Tuning a minibinder against a SufE family protein

A methionine on a helix near the end of the target chain was the landmark of this site, with several binder side chains gathered around it. The target was a SufE family protein from the Cyanobacteriota/Melainabacteria group, and the binder was a helical miniprotein of 72 residues. All structures and binding effects here came from computer models, and none was measured.

Target sequence: MTHSTDQIQAAIVETFKTLPDWDSRYKHIIQLGKQLPNMADADKTADNIVKGCQSQVWMTASLNDDGTITFIADSDAVIVRGLISLILRLYSGQTPQTILETRPSFIDDIEMTQHISAQRSNGLHAMIKQIQFYAIAYKMKLEQGL

Starting binder: METFAEGFLRVARSFNLSQARLWVEVEKEIGAEGMVKTFVEVGVVPEENREEAIELVKEKAEEHKKRLEAAQ

That methionine was the target's Met140. The binder's second and third helices lay against the helix carrying it, while the binder loop before helix 2 reached a separate patch around the target's Asp47. Each design was built on the best one so far, called the baseline, and compared with it.

Design 1. F39W enlarged Phe39, on binder helix 3, which rested against the target's Ile136 and Met140. Predicted affinity was far lower than the baseline's, so phenylalanine stayed. The model could not place the variant with confidence, leaving no contacts to interpret. Tryptophan's double ring may simply have been too large for the space.

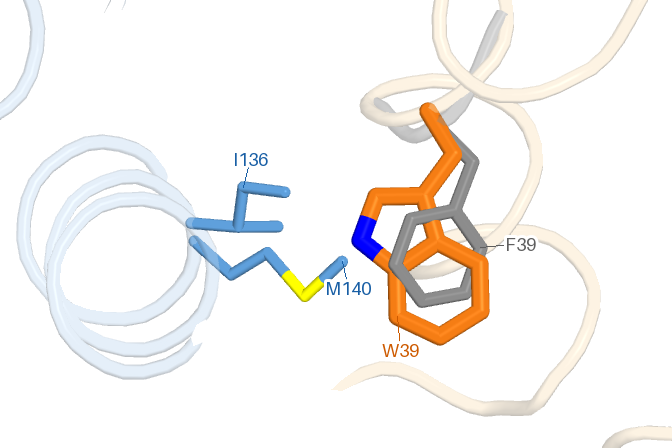
F39W beside the target's Ile136 and Met140, with the variant laid onto the earlier pose, the old side chain gray, the new one orange and target residues blue. Each close-up shows one of several predicted models, with close polar atoms joined by dashes; the text goes by what most predictions agree on, which may be fewer bonds.

Design 2. V44W replaced Val44, a binder loop residue that only grazed the target's Ile136. Modelled binding deteriorated, and the substitution was dropped. Trp44 did reach the target's Gln132 and Ile136, and the binder's Thr38 also picked up Ile136. The contacts did not explain the loss, but they showed that touching more of the target need not help.

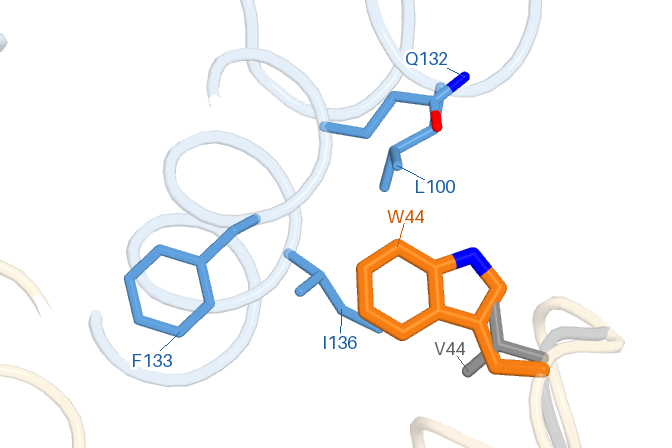
V44W with the target's Leu100, Gln132, Phe133 and Ile136.

Design 3. L17F changed Leu17, at the start of binder helix 2, where it leaned on the target's Asp47. The variant was predicted to bind far worse and was set aside. Phe17 leaned on the same aspartate, so no lost contact accounted for the drop. A rigid ring may have fitted this polar patch less comfortably than leucine did.

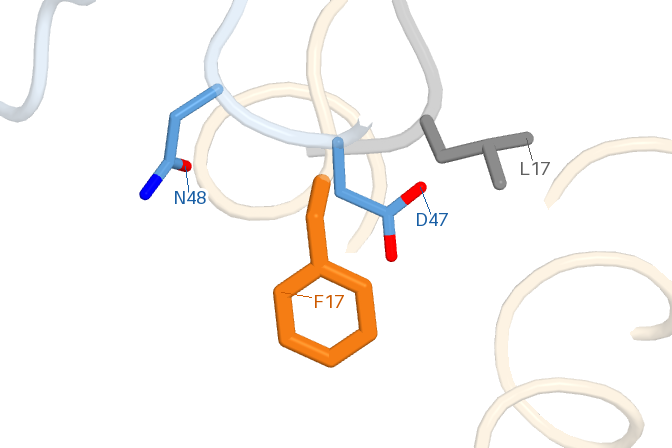
L17F next to the target's Asp47 and Asn48.

Design 4. V26L lengthened Val26, on binder helix 2, which lay against the target's Met140 and Lys141. The computed grip tightened, and this became the baseline. Leu26 kept Met140 and traded Lys141 for the target's Ala137. Alanine's tiny side chain leaves room on a helix surface, and the longer leucine probably filled it. Leucine also suits a helix better than valine does.

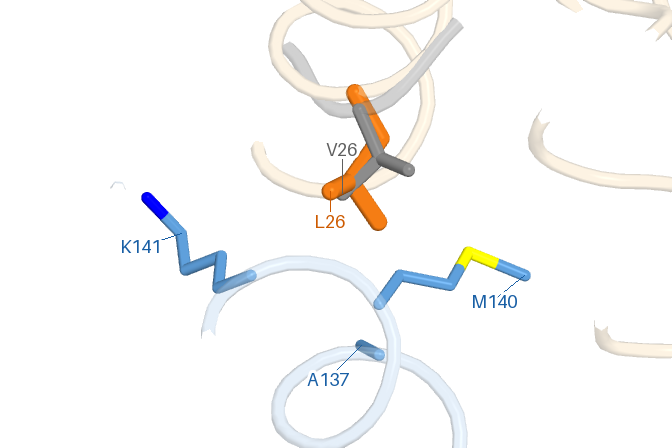
V26L facing the target's Ala137, Met140 and Lys141.

Design 5. Q19M removed the amide of Gln19, a helix 2 residue that sat against the target's Gln130 and Phe133. Predicted affinity was lower, and glutamine was retained. Met19 touched Phe133 and Tyr134 but left Gln130, while the binder's Leu22 came away from Phe133. A polar tip may have been a better match for Gln130 than a wholly nonpolar chain.

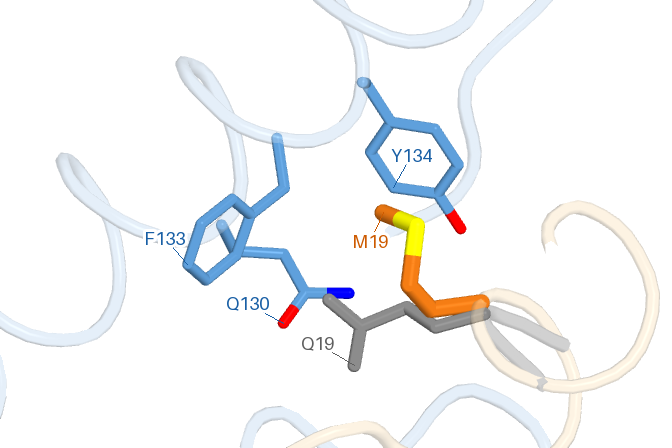
Q19M among the target's Gln130, Phe133 and Tyr134.

Design 6. Q19F+E41A changed the same glutamine along with Glu41, on binder helix 3, which sat near the like-charged Glu143 of the target. Binding deteriorated in the model, and neither was kept. Phe19 left Gln130 and lay against the target's Phe133, Tyr134 and Ala137, while Ala41 made no lasting contact.

The binder's Val11 gained the target's Phe133, but the loop's hydrogen bonds were rearranged. The binder's Phe15 lost its bond to the target's Lys51, and Asn16 switched from the target backbone at Asp47 and Ile49 to Asn48 and Met59. Any benefit from removing the charge repulsion was hidden, and neither substitution could be blamed alone.

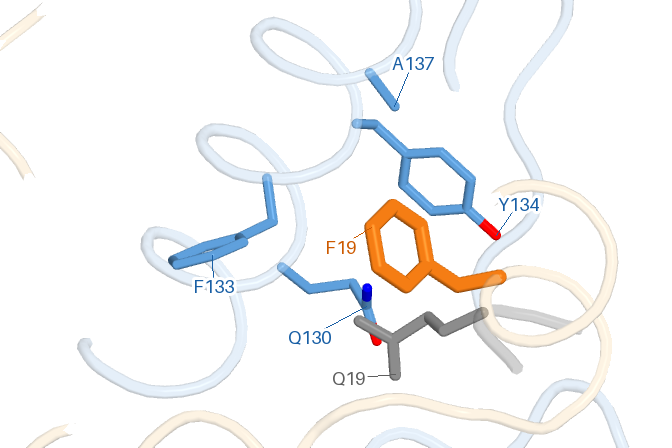
Q19F with the target's Gln130, Phe133, Tyr134 and Ala137.

Design 7. W23L+T38E altered both contacting helices of the binder. Trp23 had just brushed the target's Phe133, while Thr38 lay against the target's Lys139 and Met140 and hydrogen-bonded to Glu143. The pair was expected to bind far worse and was discarded. Leu23 had no steady partner. Glu38 formed a salt bridge with Lys139, but the hydrogen bond to Glu143 gave way to a close approach of negative charges. The binder's Val44 gained the target's Ile136, and Phe15 lost its bond to Lys51. Repulsion was a plausible culprit, though the smaller residue at 23 could also have mattered.

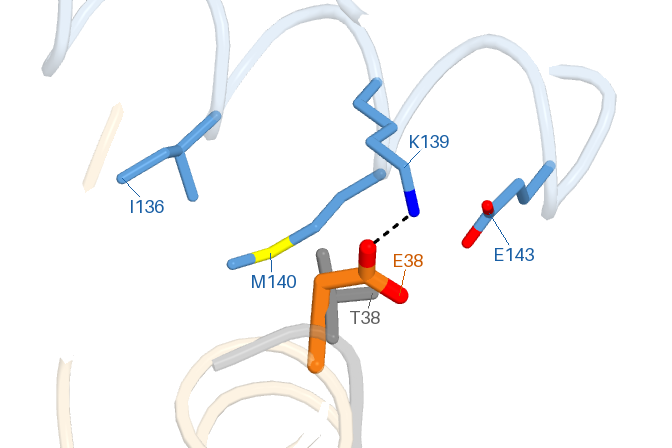
T38E near the target's Ile136, Lys139, Met140 and Glu143.

Design 8. I30V trimmed Ile30, late in binder helix 2, which touched the target's Met140 and Gln144. The modelled grip stayed about as it was, and the baseline kept isoleucine. Val30 held on to Gln144 but no longer reached Met140. That contact was apparently dispensable, perhaps because other binder residues still covered the methionine.

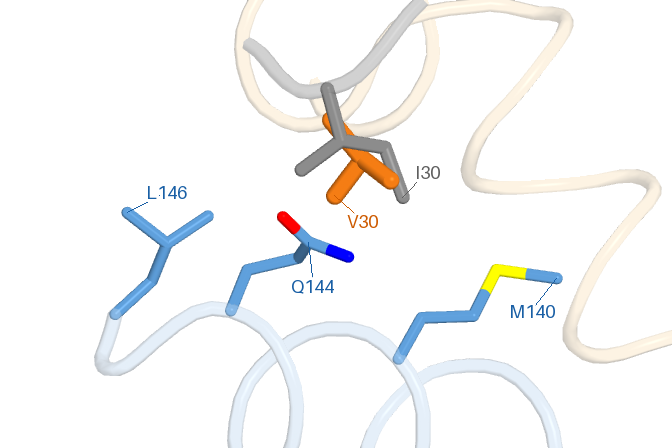
I30V alongside the target's Met140, Gln144 and Leu146.

Design 9. N16Q+R21T changed two binder residues at the Asp47 patch. Asn16, in the loop, hydrogen-bonded to the target backbone at Asp47 and Ile49 and touched Asn48, while Arg21, on helix 2, made a salt bridge with Asp47. Predicted affinity was far lower, and both were rejected. The binder adopted a different pose, with Gln16 only skimming the target's Gln97 and Thr21 holding nothing steadily. Hydrogen bonds depend on exact reach, and threonine cannot replace a positive charge, so either change could have unseated it.

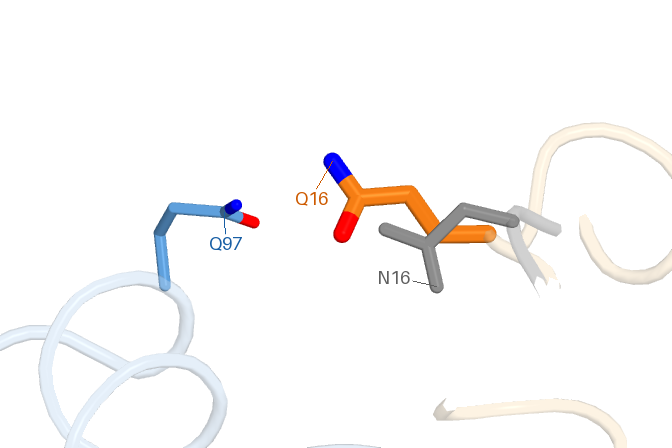
N16Q and the target's Gln97, with the old binder laid onto the new pose.

Design 10. F39L swapped the binder ring that rested on the target's Ile136 and Met140 for a smaller, branched side chain. Computed binding improved, and the variant became the baseline. Leu39 touched only Met140, but binder helix 2 gained contacts: Leu22 with the target's Tyr138, Leu26 with Lys141 and Ile30 with Leu146. The binder's Asn16 stopped touching Asn48. Less bulk at 39 may have let the helices settle against the target, which would also fit the tryptophan result.

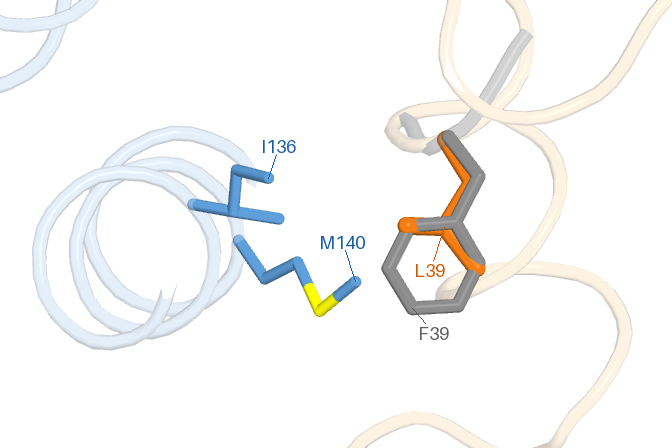
F39L beside the target's Ile136 and Met140.

Design 11. F15T replaced Phe15, the binder loop residue whose backbone bonded to the target's Lys51 and whose ring met Phe133. It was predicted to bind worse, so the baseline stood. Thr15 preserved the backbone bond but lost Phe133. Elsewhere, the binder's Asn16 gained the target's Asn48 and Gln19 gained Tyr134, while Leu22 lost Tyr138. Threonine was probably too short and polar to cover the target's aromatic ring.

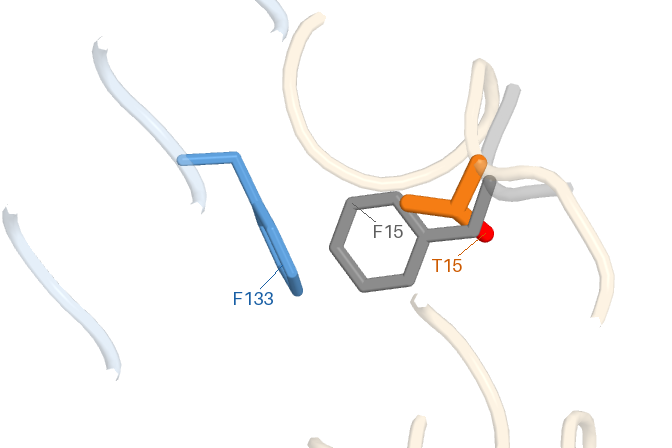
F15T opposite the target's Phe133.

Design 12. R21A+L39M removed the binder arginine paired with the target's Asp47 and changed the leucine resting on Met140. The predicted grip loosened sharply, and neither went forward. The pose shifted, Ala21 had no stable contact and Met39 scarcely reached Met140. The loop's hydrogen bonds to the target's Asp47, Ile49 and Lys51 disappeared. Both designs lacking Arg21 had moved, suggesting an anchoring role, although each carried a second substitution.

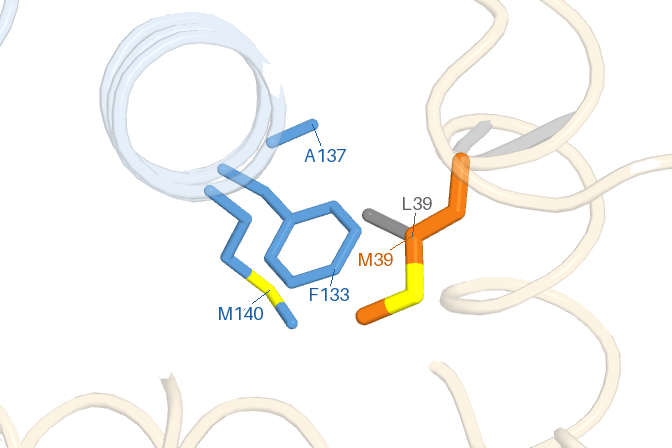
L39M with the target's Phe133, Ala137 and Met140, the old binder laid onto the new pose.

Design 13. T38M took the hydroxyl from the binder's Thr38, which bonded to the target's Glu143 while the residue lay against Lys139 and Met140. Modelled affinity was lower, and threonine stayed. Met38 touched those same residues but could not donate the hydrogen bond. Like glutamate earlier, it left Glu143 without that partner, a likely cost in both designs.

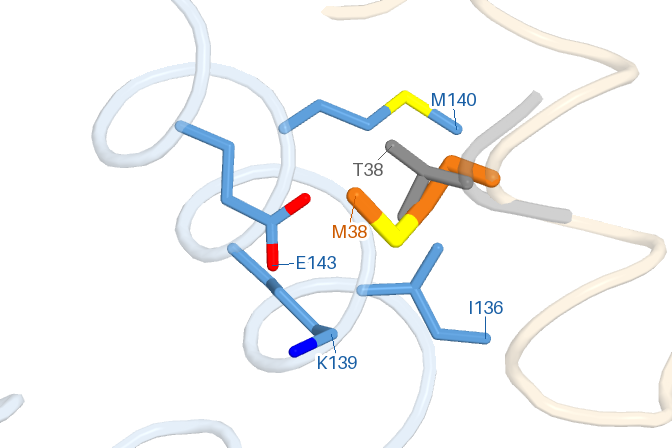
T38M near the target's Ile136, Lys139, Met140 and Glu143.

Design 14. L17F was tried on the newer baseline, where the binder's Leu17 still leaned on the target's Asp47. Predicted binding deteriorated, less severely than before, and leucine was kept. Phe17 again touched Asp47, and the binder's Leu22 lost the target's Tyr138. The ring may have nudged helix 2, though the contacts offered little explanation.

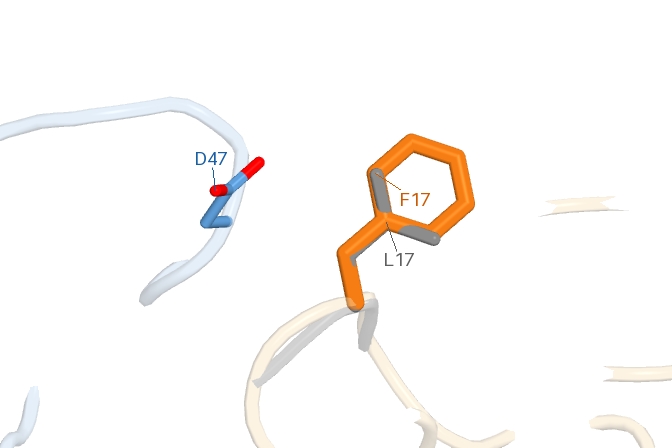
L17F against the target's Asp47.

Design 15. L17E put a negative charge in place of that same leucine beside the target's Asp47. The variant was expected to bind worse and was not adopted. Glu17 maintained the contact but brought its carboxylate close to the aspartate's. Repulsion was the likely penalty, and together with the phenylalanine results it pointed to a neutral, moderately sized side chain here.

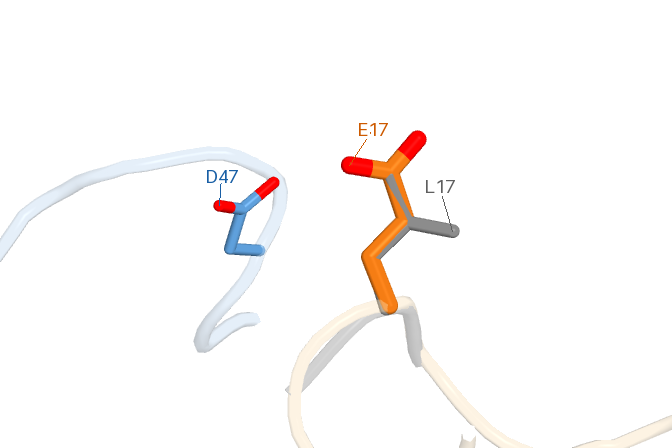
L17E against the target's Asp47.

Design 16. L9K+W23F changed Leu9, on binder helix 1 with no steady target contact, and Trp23, which in this baseline lay against the target's Phe133. The computed grip tightened, and both entered the baseline. Neither Lys9 nor Phe23 touched the target consistently, so the contacts left the gain unexplained. An effect on the binder's own fold was possible, but the two substitutions could not be separated.

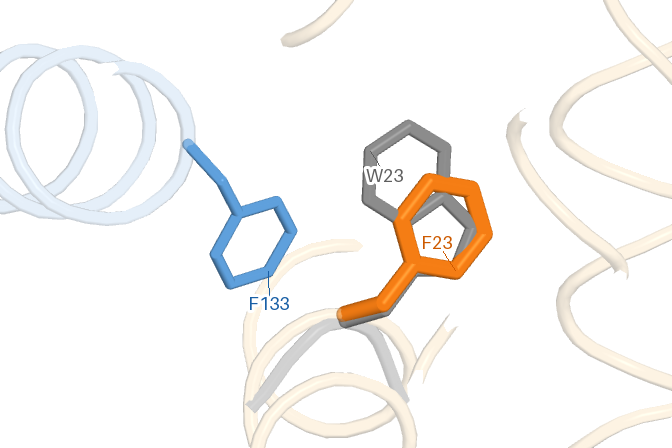
W23F near the target's Phe133.

Design 17. F15M exchanged the binder's loop phenylalanine, with its backbone bond to the target's Lys51 and ring contact with Phe133, for a flexible chain. Predicted affinity was similar, and the baseline was unchanged. Met15 preserved both interactions, while the binder's Arg13 added a backbone bond to Lys51 and Gln19 reached the target's Tyr134. Set against threonine, this suggested that nonpolar reach mattered more than an aromatic ring.

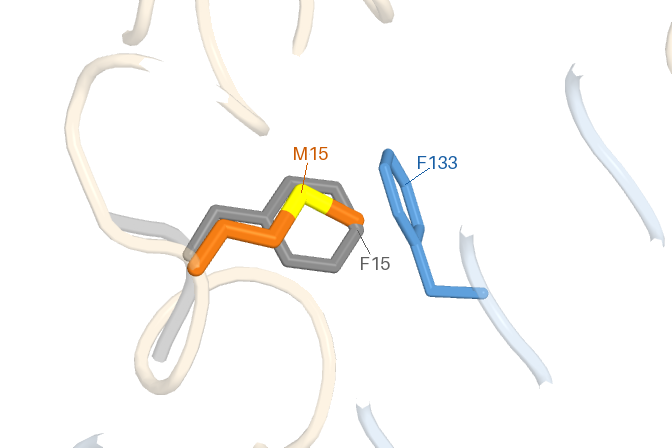
F15M opposite the target's Phe133.

Design 18. E25D shortened Glu25, on binder helix 2, which formed a salt bridge with the target's Lys141. Modelled binding persisted largely unchanged, and glutamate remained. Asp25 made no lasting target contact, so the bridge had apparently contributed little, as is common for charge pairs exposed to water.

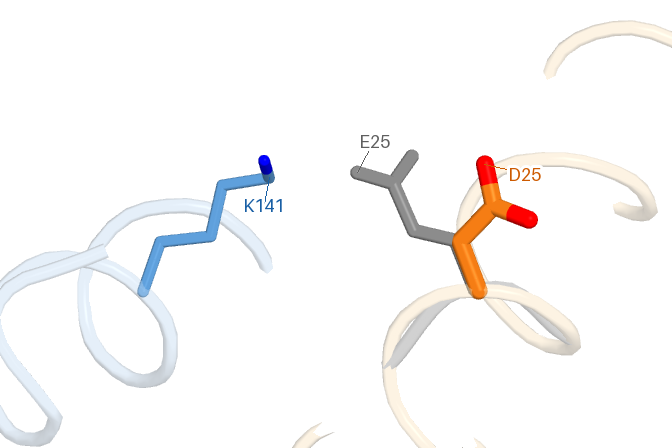
E25D and the target's Lys141.

The best binder overall was design 16, carrying L9K+W23F+V26L+F39L. It was predicted to bind far better than the starting design, with a confidently modelled interface.

Final binder: METFAEGFKRVARSFNLSQARLFVELEKEIGAEGMVKTLVEVGVVPEENREEAIELVKEKAEEHKKRLEAAQ

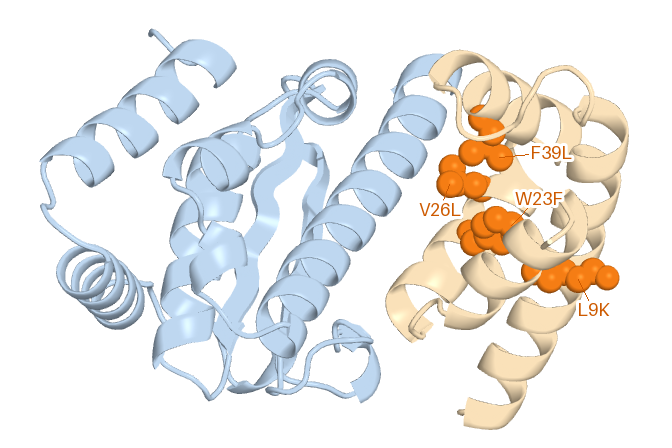
The final complex, with the target pale blue, the binder pale orange and side chains that differ from the start shown as orange spheres.

On the target helix, the predictions favored well-fitted nonpolar side chains: binder leucines at 26 and 39 around Met140, with Leu26 also reaching Ala137, and phenylalanine or methionine at 15 against Phe133. The binder's Leu22 and Val42 completed this surface but were never varied. Polar residues were preferred where the target offered a partner, with Gln19 bonding to the target's Gln130 in the final model and Thr38 to Glu143.

At the target's Asp47 patch, the predictions favored keeping Leu17, Asn16 and Arg21, although the last two were changed only in pairs. The binder's untested Ser18 added hydrogen bonds there. Binder positions 25 and 30 tolerated trimming. The changes to avoid, according to the models, were tryptophan at 39 or 44, phenylalanine or glutamate at 17, threonine at 15, and substitutions that removed the polar groups of Gln19 or Thr38.